User: The target is the ATP-dependent Clp protease adapter protein ClpS: MVMVVNTSSPSPGGAAVIEKQSERVRKRSPRYKVLLHNDPVNTMEYVVTTLQQVVPQLSEQDAMAVMLEAHNTGVGLVIVCDLEPAEFYCETLKAKGLTSTLEPES

The starting nanobody, numbered sequentially along its chain: QLQLVESGGGLVQAGGSLRLSCTASGSAYIMGWFRQGPGKEREFVASILIGSDITYYVDSVKGRFTISRDNAKNTLYLQMNSLKSEDTAVYYCAASLEGPFGPYPHWGKGTRVTVSS

All structures and binding effects here are predicted by computation, not measured in a laboratory.

What do the binder substitutions Y29G and Y104L do?

Reply: Computed binding goes down sharply. In the starting design, our first baseline, binder Y29 rests on target M44, while binder Y104 lies against target H71 and N72 and hydrogen-bonds to N72. Glycine has no side chain and leucine's cannot hydrogen-bond, so either loss may matter. The mutant cannot be placed reliably on ClpS.

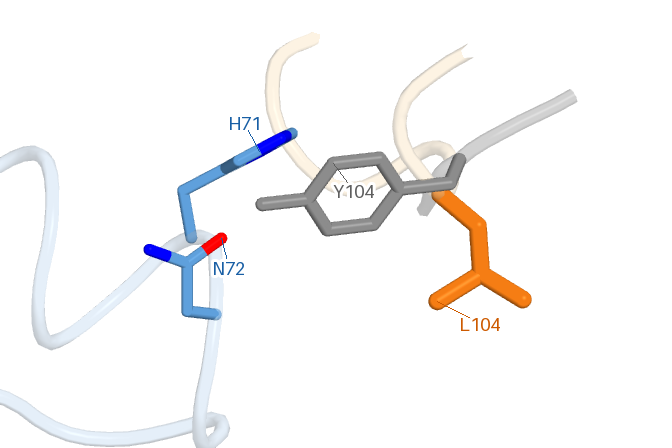
Y104L beside target H71 and N72, with the old side chain gray, the new one orange and target residues blue. Here and below, any dashes link polar atoms that lie close in one sampled model; the text counts only contacts that most of the models share.

User: What about P100L with F101K?

Reply: Computed binding falls steeply, leaving no dependable bound model. Binder P100 only grazes the target, but binder F101 sits in a pocket that includes target L36, M44, V47, M67 and A70. Burying a charged lysine among these nonpolar groups is probably costly.

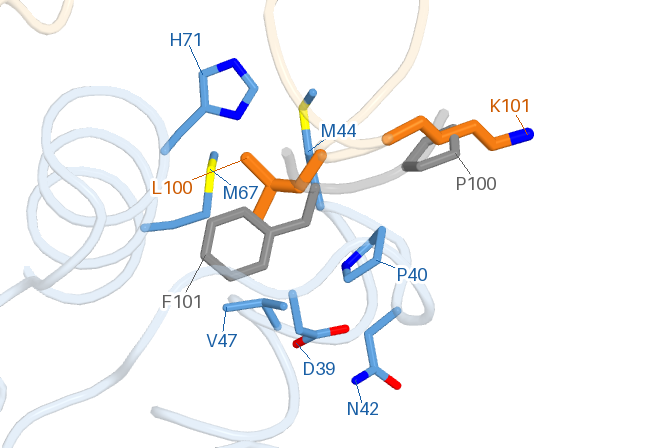
F101K and P100L overlaid on the baseline pose, near target P40, M44, V47 and M67.

User: And exchanging the aromatics, Y29F and F101Y?

Reply: Computed binding goes down, and the mutant's placement is uncertain. Binder position 29 loses a hydroxyl beside target M44, while position 101 gains one. The pocket may lack room or a partner for that polar group, though the two effects cannot be separated.

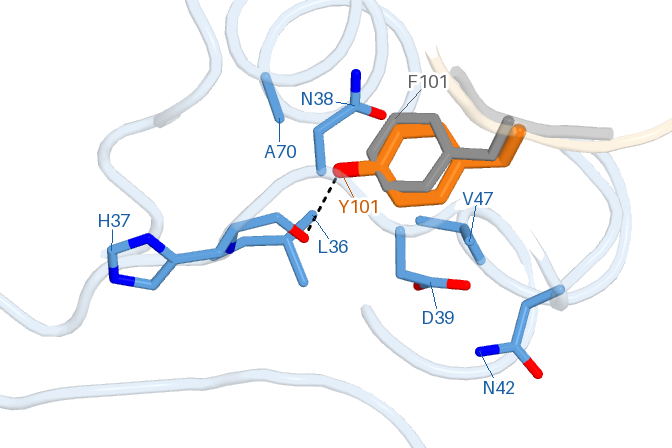
F101Y among target L36, H37, N38, V47 and A70.

User: How do S96Y and L97T fare?

Reply: They bring a large drop in computed binding. Both original residues skim target M44, and binder S96 also brushes target H71. Tyrosine might crowd that space, but there is no trustworthy complex to confirm it.

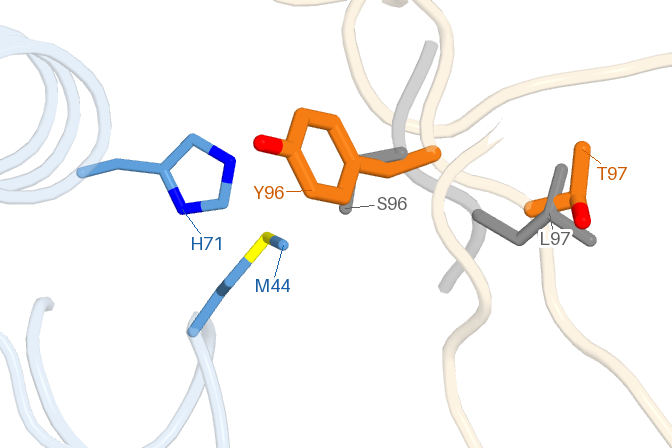
S96Y and L97T overlaid on the baseline pose, beside target M44 and H71.

User: What happens with S96T and P100S?

Reply: Computed binding goes up greatly, and this mutant becomes the baseline. Binder T96 and S100 touch ClpS only lightly, like their predecessors. Elsewhere, the backbones of binder F101 and G102 gain hydrogen bonds to target H71 and D39 respectively, and binder F44 meets target T73. Binder I30 lets go of target L68, and binder I54 of target Q61 and A65. Together, the substitutions may let the loop around binder F101 settle more favorably.

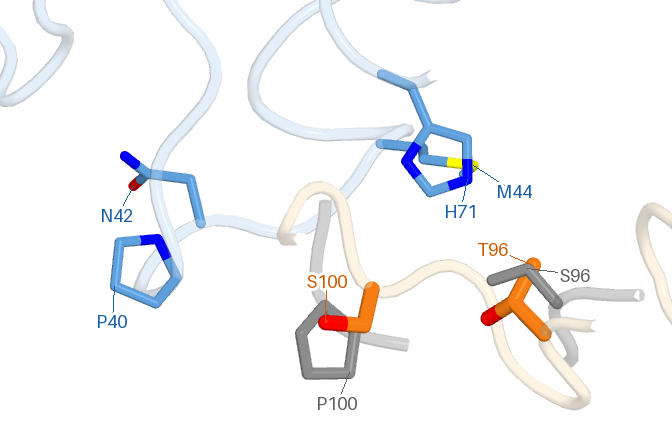
P100S and S96T near target P40, N42, M44 and H71.

User: What do I30W and P103F do from there?

Reply: Computed binding goes far down, with no clear docking arrangement. In the baseline, binder I30 leans on target M44, and binder P103 sits at the edge of target N38 and H71. Large rings may be too bulky at either site.

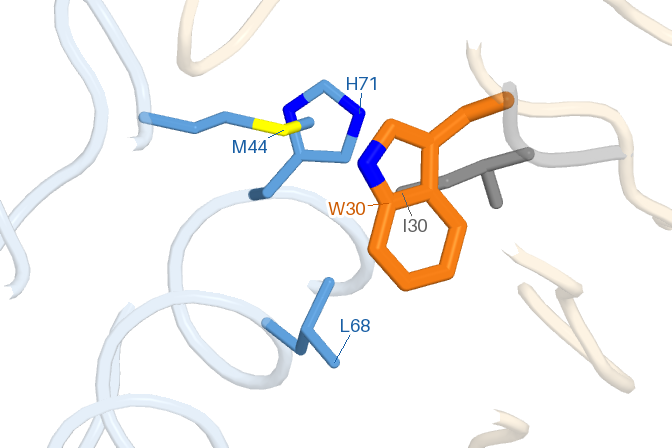
I30W near target M44, L68 and H71.

User: What about I30Q, Y56H, T96F and F101D together?

Reply: Computed binding drops heavily, and the new contacts are unresolved. Baseline binder I30, Y56 and T96 border target M44, E69 and H71 respectively. A short, charged aspartate replacing the pocket's phenyl ring is a plausible culprit, but any of the four could contribute.

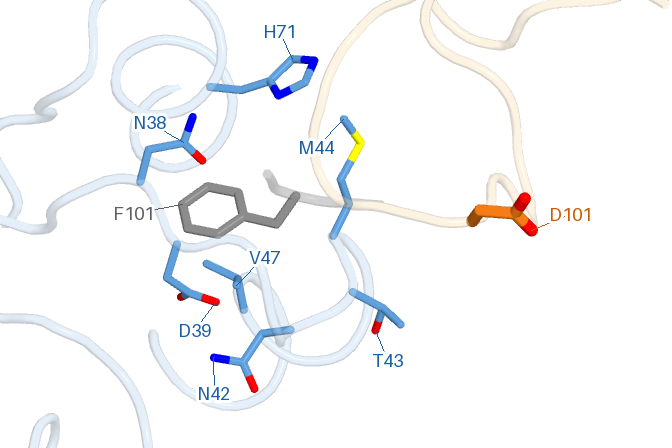
F101D overlaid on the baseline pose, among target D39, M44, V47 and H71.

User: And I30W paired with P103N?

Reply: Again computed binding goes down sharply, without a credible bound structure. Tryptophan now accompanies a loss with two different partners at binder position 103. That suggests it fits poorly beside target M44, although it never appears alone.

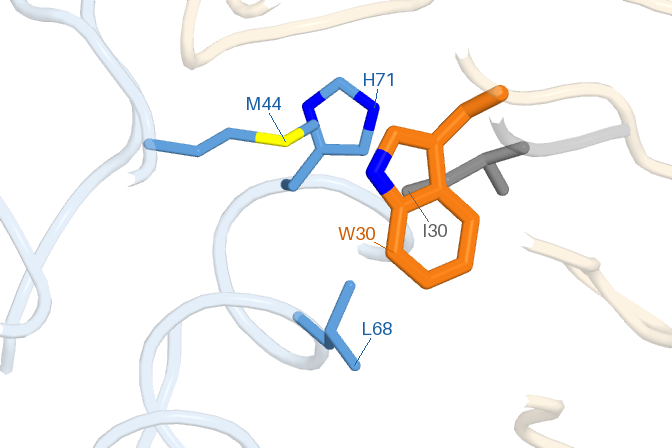
I30W with target M44, L68 and H71.

User: How about I30L and G99V?

Reply: Computed binding goes down. Binder L30 contacts target L68 and H71, whereas isoleucine rests on target M44. Binder V99 keeps glycine's backbone hydrogen bond to target M44 and adds contact with target T43. The added packing apparently fails to compensate, perhaps because isoleucine's branching suits the methionine better.

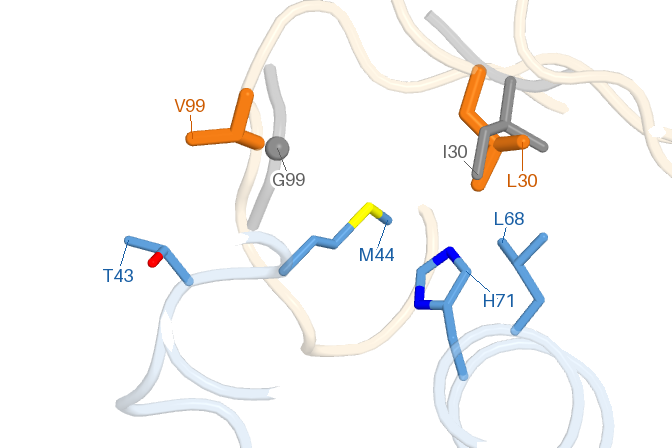
I30L and G99V beside target T43, M44, L68 and H71.

User: What comes of I30M and F101S?

Reply: A steep fall in computed binding, with no settled position for the nanobody. Serine is small and polar, so it would probably leave the pocket around target V47 and M67 unfilled. Methionine's separate effect beside target M44 is unknown.

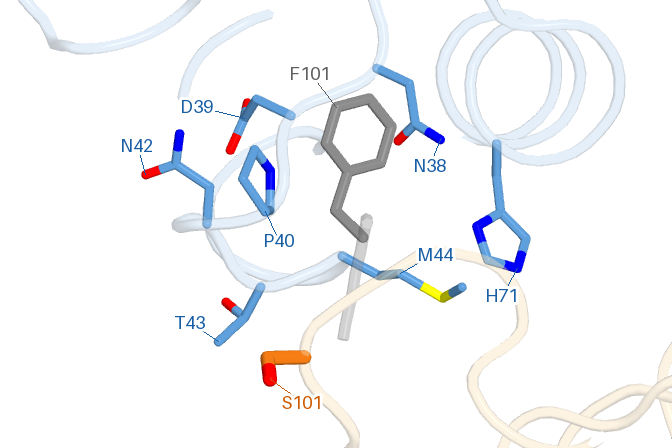
F101S overlaid on the baseline pose, near target N38, D39, N42 and M44.

User: What about Y29W, S47L, G99D and S100G?

Reply: Computed binding goes down a long way, and the bound geometry is unclear. Leucine lacks the hydroxyl of binder S47, which hydrogen-bonds to target N72. The other three substitutions alter bulk, charge and flexibility around target M44, so the cause cannot be singled out.

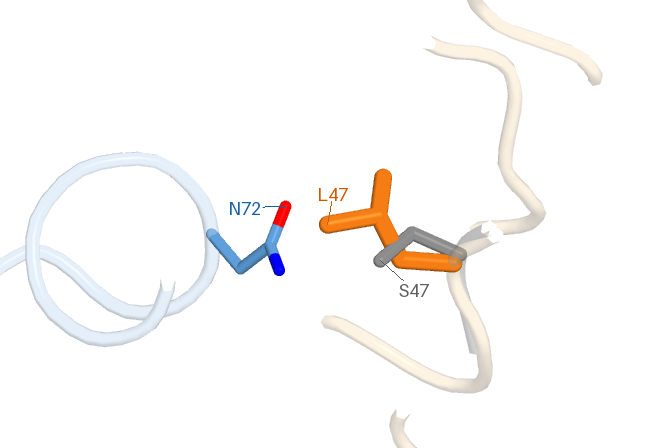
S47L overlaid on the baseline pose, beside target N72.

User: And G99A with F101L?

Reply: Computed binding declines sharply, and no reliable complex emerges. Leucine is hydrophobic but may not span the pocket from target L36 to H71 as the flat ring does. Alanine could also disturb binder position 99's backbone bond to target M44.

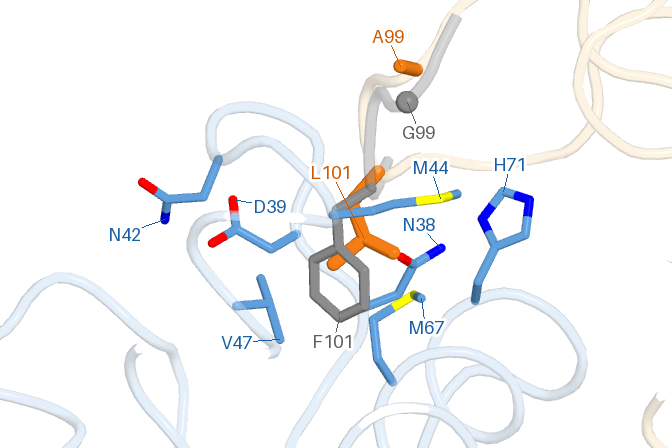
F101L and G99A among target N42, M44, V47, M67 and H71.

User: What do S47Q and F101Q give?

Reply: Much lower computed binding, with the mutant's contacts undetermined. Glutamine may be too long to reproduce binder S47's hydrogen bond to target N72, and too polar to replace binder F101 in the pocket.

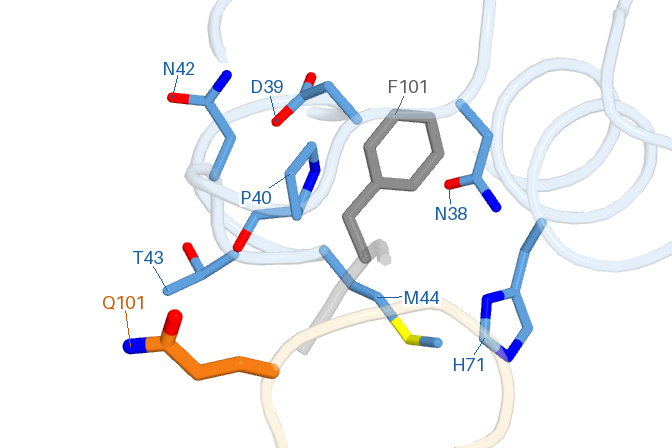
F101Q overlaid on the baseline pose, near target N38, N42, M44 and H71.

User: How do G99D and P103G fare?

Reply: Computed binding goes up, and both substitutions join the baseline. Binder D99 retains the backbone bond to target M44 and adds packing against target T43. Binder G103 forms a backbone hydrogen bond to target H71, which proline only brushes. Binder F101 and G102 give up their bonds to that histidine, while F101 gains one to the backbone of target D39. Glycine's flexibility and free backbone NH may permit this rearrangement, though neither substitution is isolated.

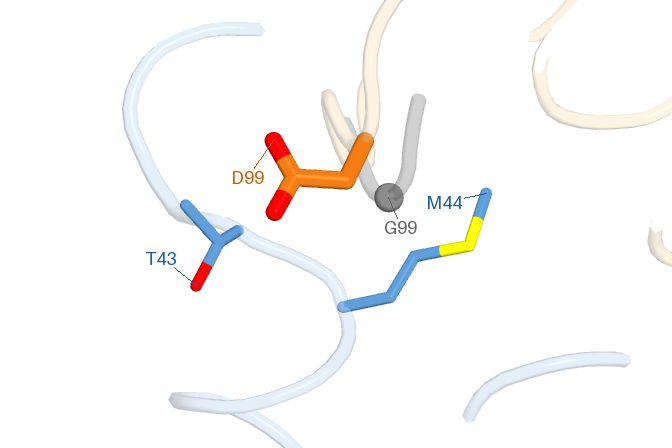
G99D beside target T43 and M44.

User: What about S47N and F101Q on this baseline?

Reply: Computed binding plunges, and the nanobody has no convincing placement. Asparagine changes the reach of binder position 47 toward target N72. Still, the substitution shared with the earlier S47Q mutant is F101Q, so losing the ring is the likelier explanation.

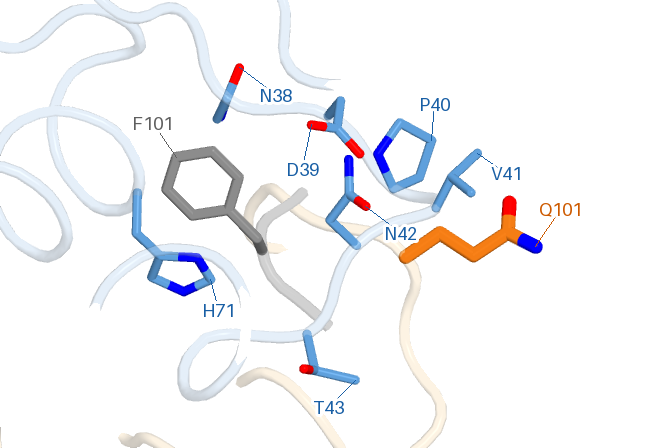
F101Q overlaid on the baseline pose, near target N38, D39, N42 and H71.

User: And D99T with G103R?

Reply: Computed binding goes down. Binder T99 merely grazes target T43 and loses the backbone bond to target M44, while binder R103 loses the bond to target H71. Binder F101 also parts from target L36 and H37, suggesting a less well seated loop. New contacts from binder I30 and L49 to target M64, M67 and L68 do not appear to compensate.

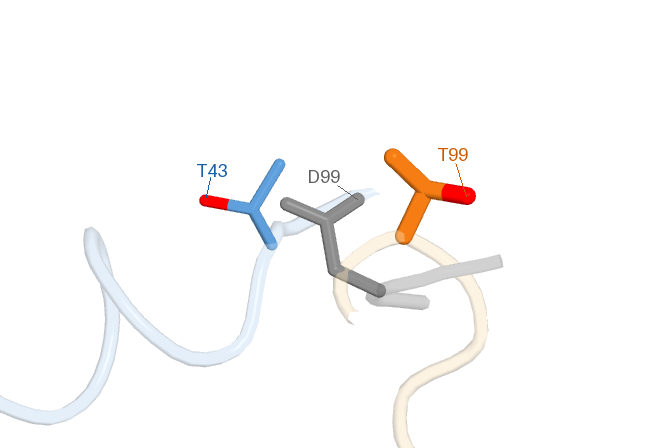
D99T next to target T43.

User: What happens with Y29V, F101M, G102Q and G103D?

Reply: Computed binding goes down strongly. Binder V29 still meets target M44, and binder M101 reaches target V47 and M67, but no longer L36, H37 or A70. The loop's backbone bonds to target D39 disappear, as do the bonds from binder positions 96 and 103 to target H71. Binder M101 and Q102 gain backbone bonds to target N38 and H71 respectively, yet incomplete pocket filling and the lost bonds probably outweigh them.

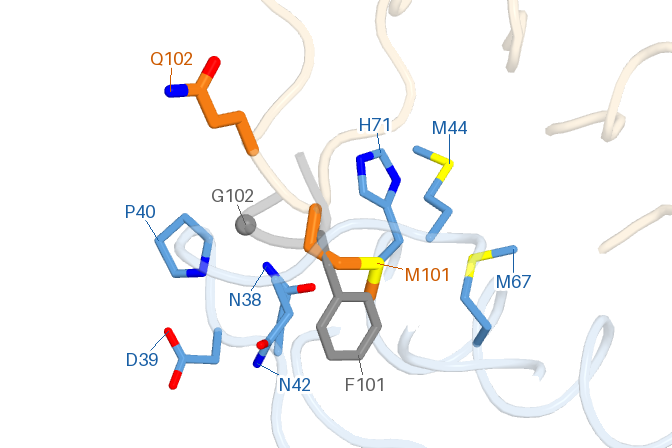
F101M and G102Q among target N38, D39, M44, M67 and H71.

User: What about A28T, E98D, G102A and P105S?

Reply: Computed binding goes up, making this the baseline. Binder A102 keeps the backbone bond to target D39, adds one to target N38 and nestles against target P40. Binder positions 28 and 105 make no lasting target contact before or after, and binder D98 just reaches target M44. Binder I30 and F101 lose packing with target H71 and D39 respectively. Alanine's methyl against the proline ring is the most visible explanation, but the other substitutions may help indirectly.

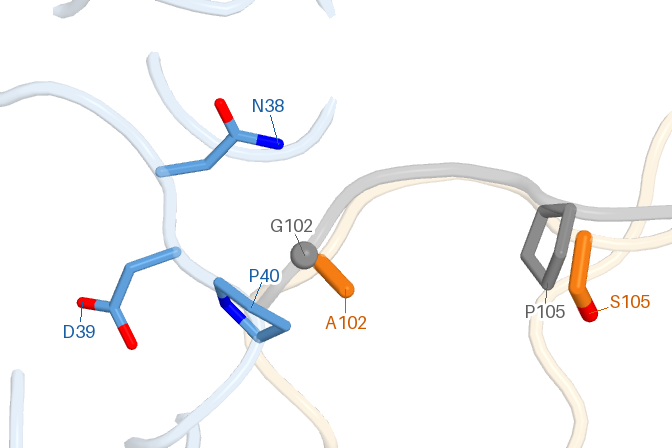
G102A and P105S with target N38, D39 and P40.

User: Which design comes out best overall?

Reply: That latest baseline: QLQLVESGGGLVQAGGSLRLSCTASGSTYIMGWFRQGPGKEREFVASILIGSDITYYVDSVKGRFTISRDNAKNTLYLQMNSLKSEDTAVYYCAATLDDSFAGYSHWGKGTRVTVSS

It carries A28T, S96T, E98D, G99D, P100S, G102A, P103G and P105S. Its computed binding is far above the starting design's, and its interface is predicted with confidence.

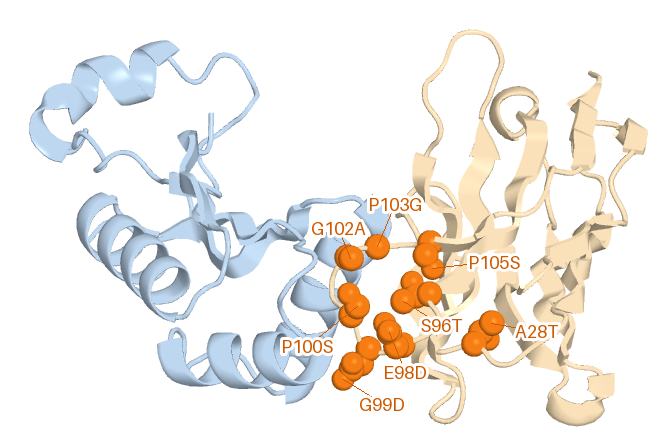
The final complex, with ClpS pale blue, the nanobody pale orange and side chains that differ from the start as orange spheres.

User: So what does ClpS want from a binder?

Reply: The predictions favor phenylalanine at binder position 101, filling the pocket around target L36, V47, M67 and A70. Every mutant replacing it has lower computed binding, whether the replacement is charged, polar, aliphatic or tyrosine, although each also carries other substitutions.

Around that anchor, they favor a loop whose backbone hydrogen-bonds to target N38, D39, N42, M44 and H71. The best version uses binder D99, S100, A102 and G103, compact residues with no proline among them. Binder D99 lies near the like-charged target E45, so its charge is not necessarily an advantage.

Supporting contacts come from hydrophobic binder Y29 and I30 on target M44, and from hydroxyl-bearing binder S47, T96 and Y104 at target H71 and N72. Binder F44, L49 and Y56 cover more of that target helix, but are never varied. The predictions argue, from combined substitutions only, against bulky rings at binder positions 30 and 96, against removing the hydrogen-bond partners of target N72, and above all against giving up binder F101.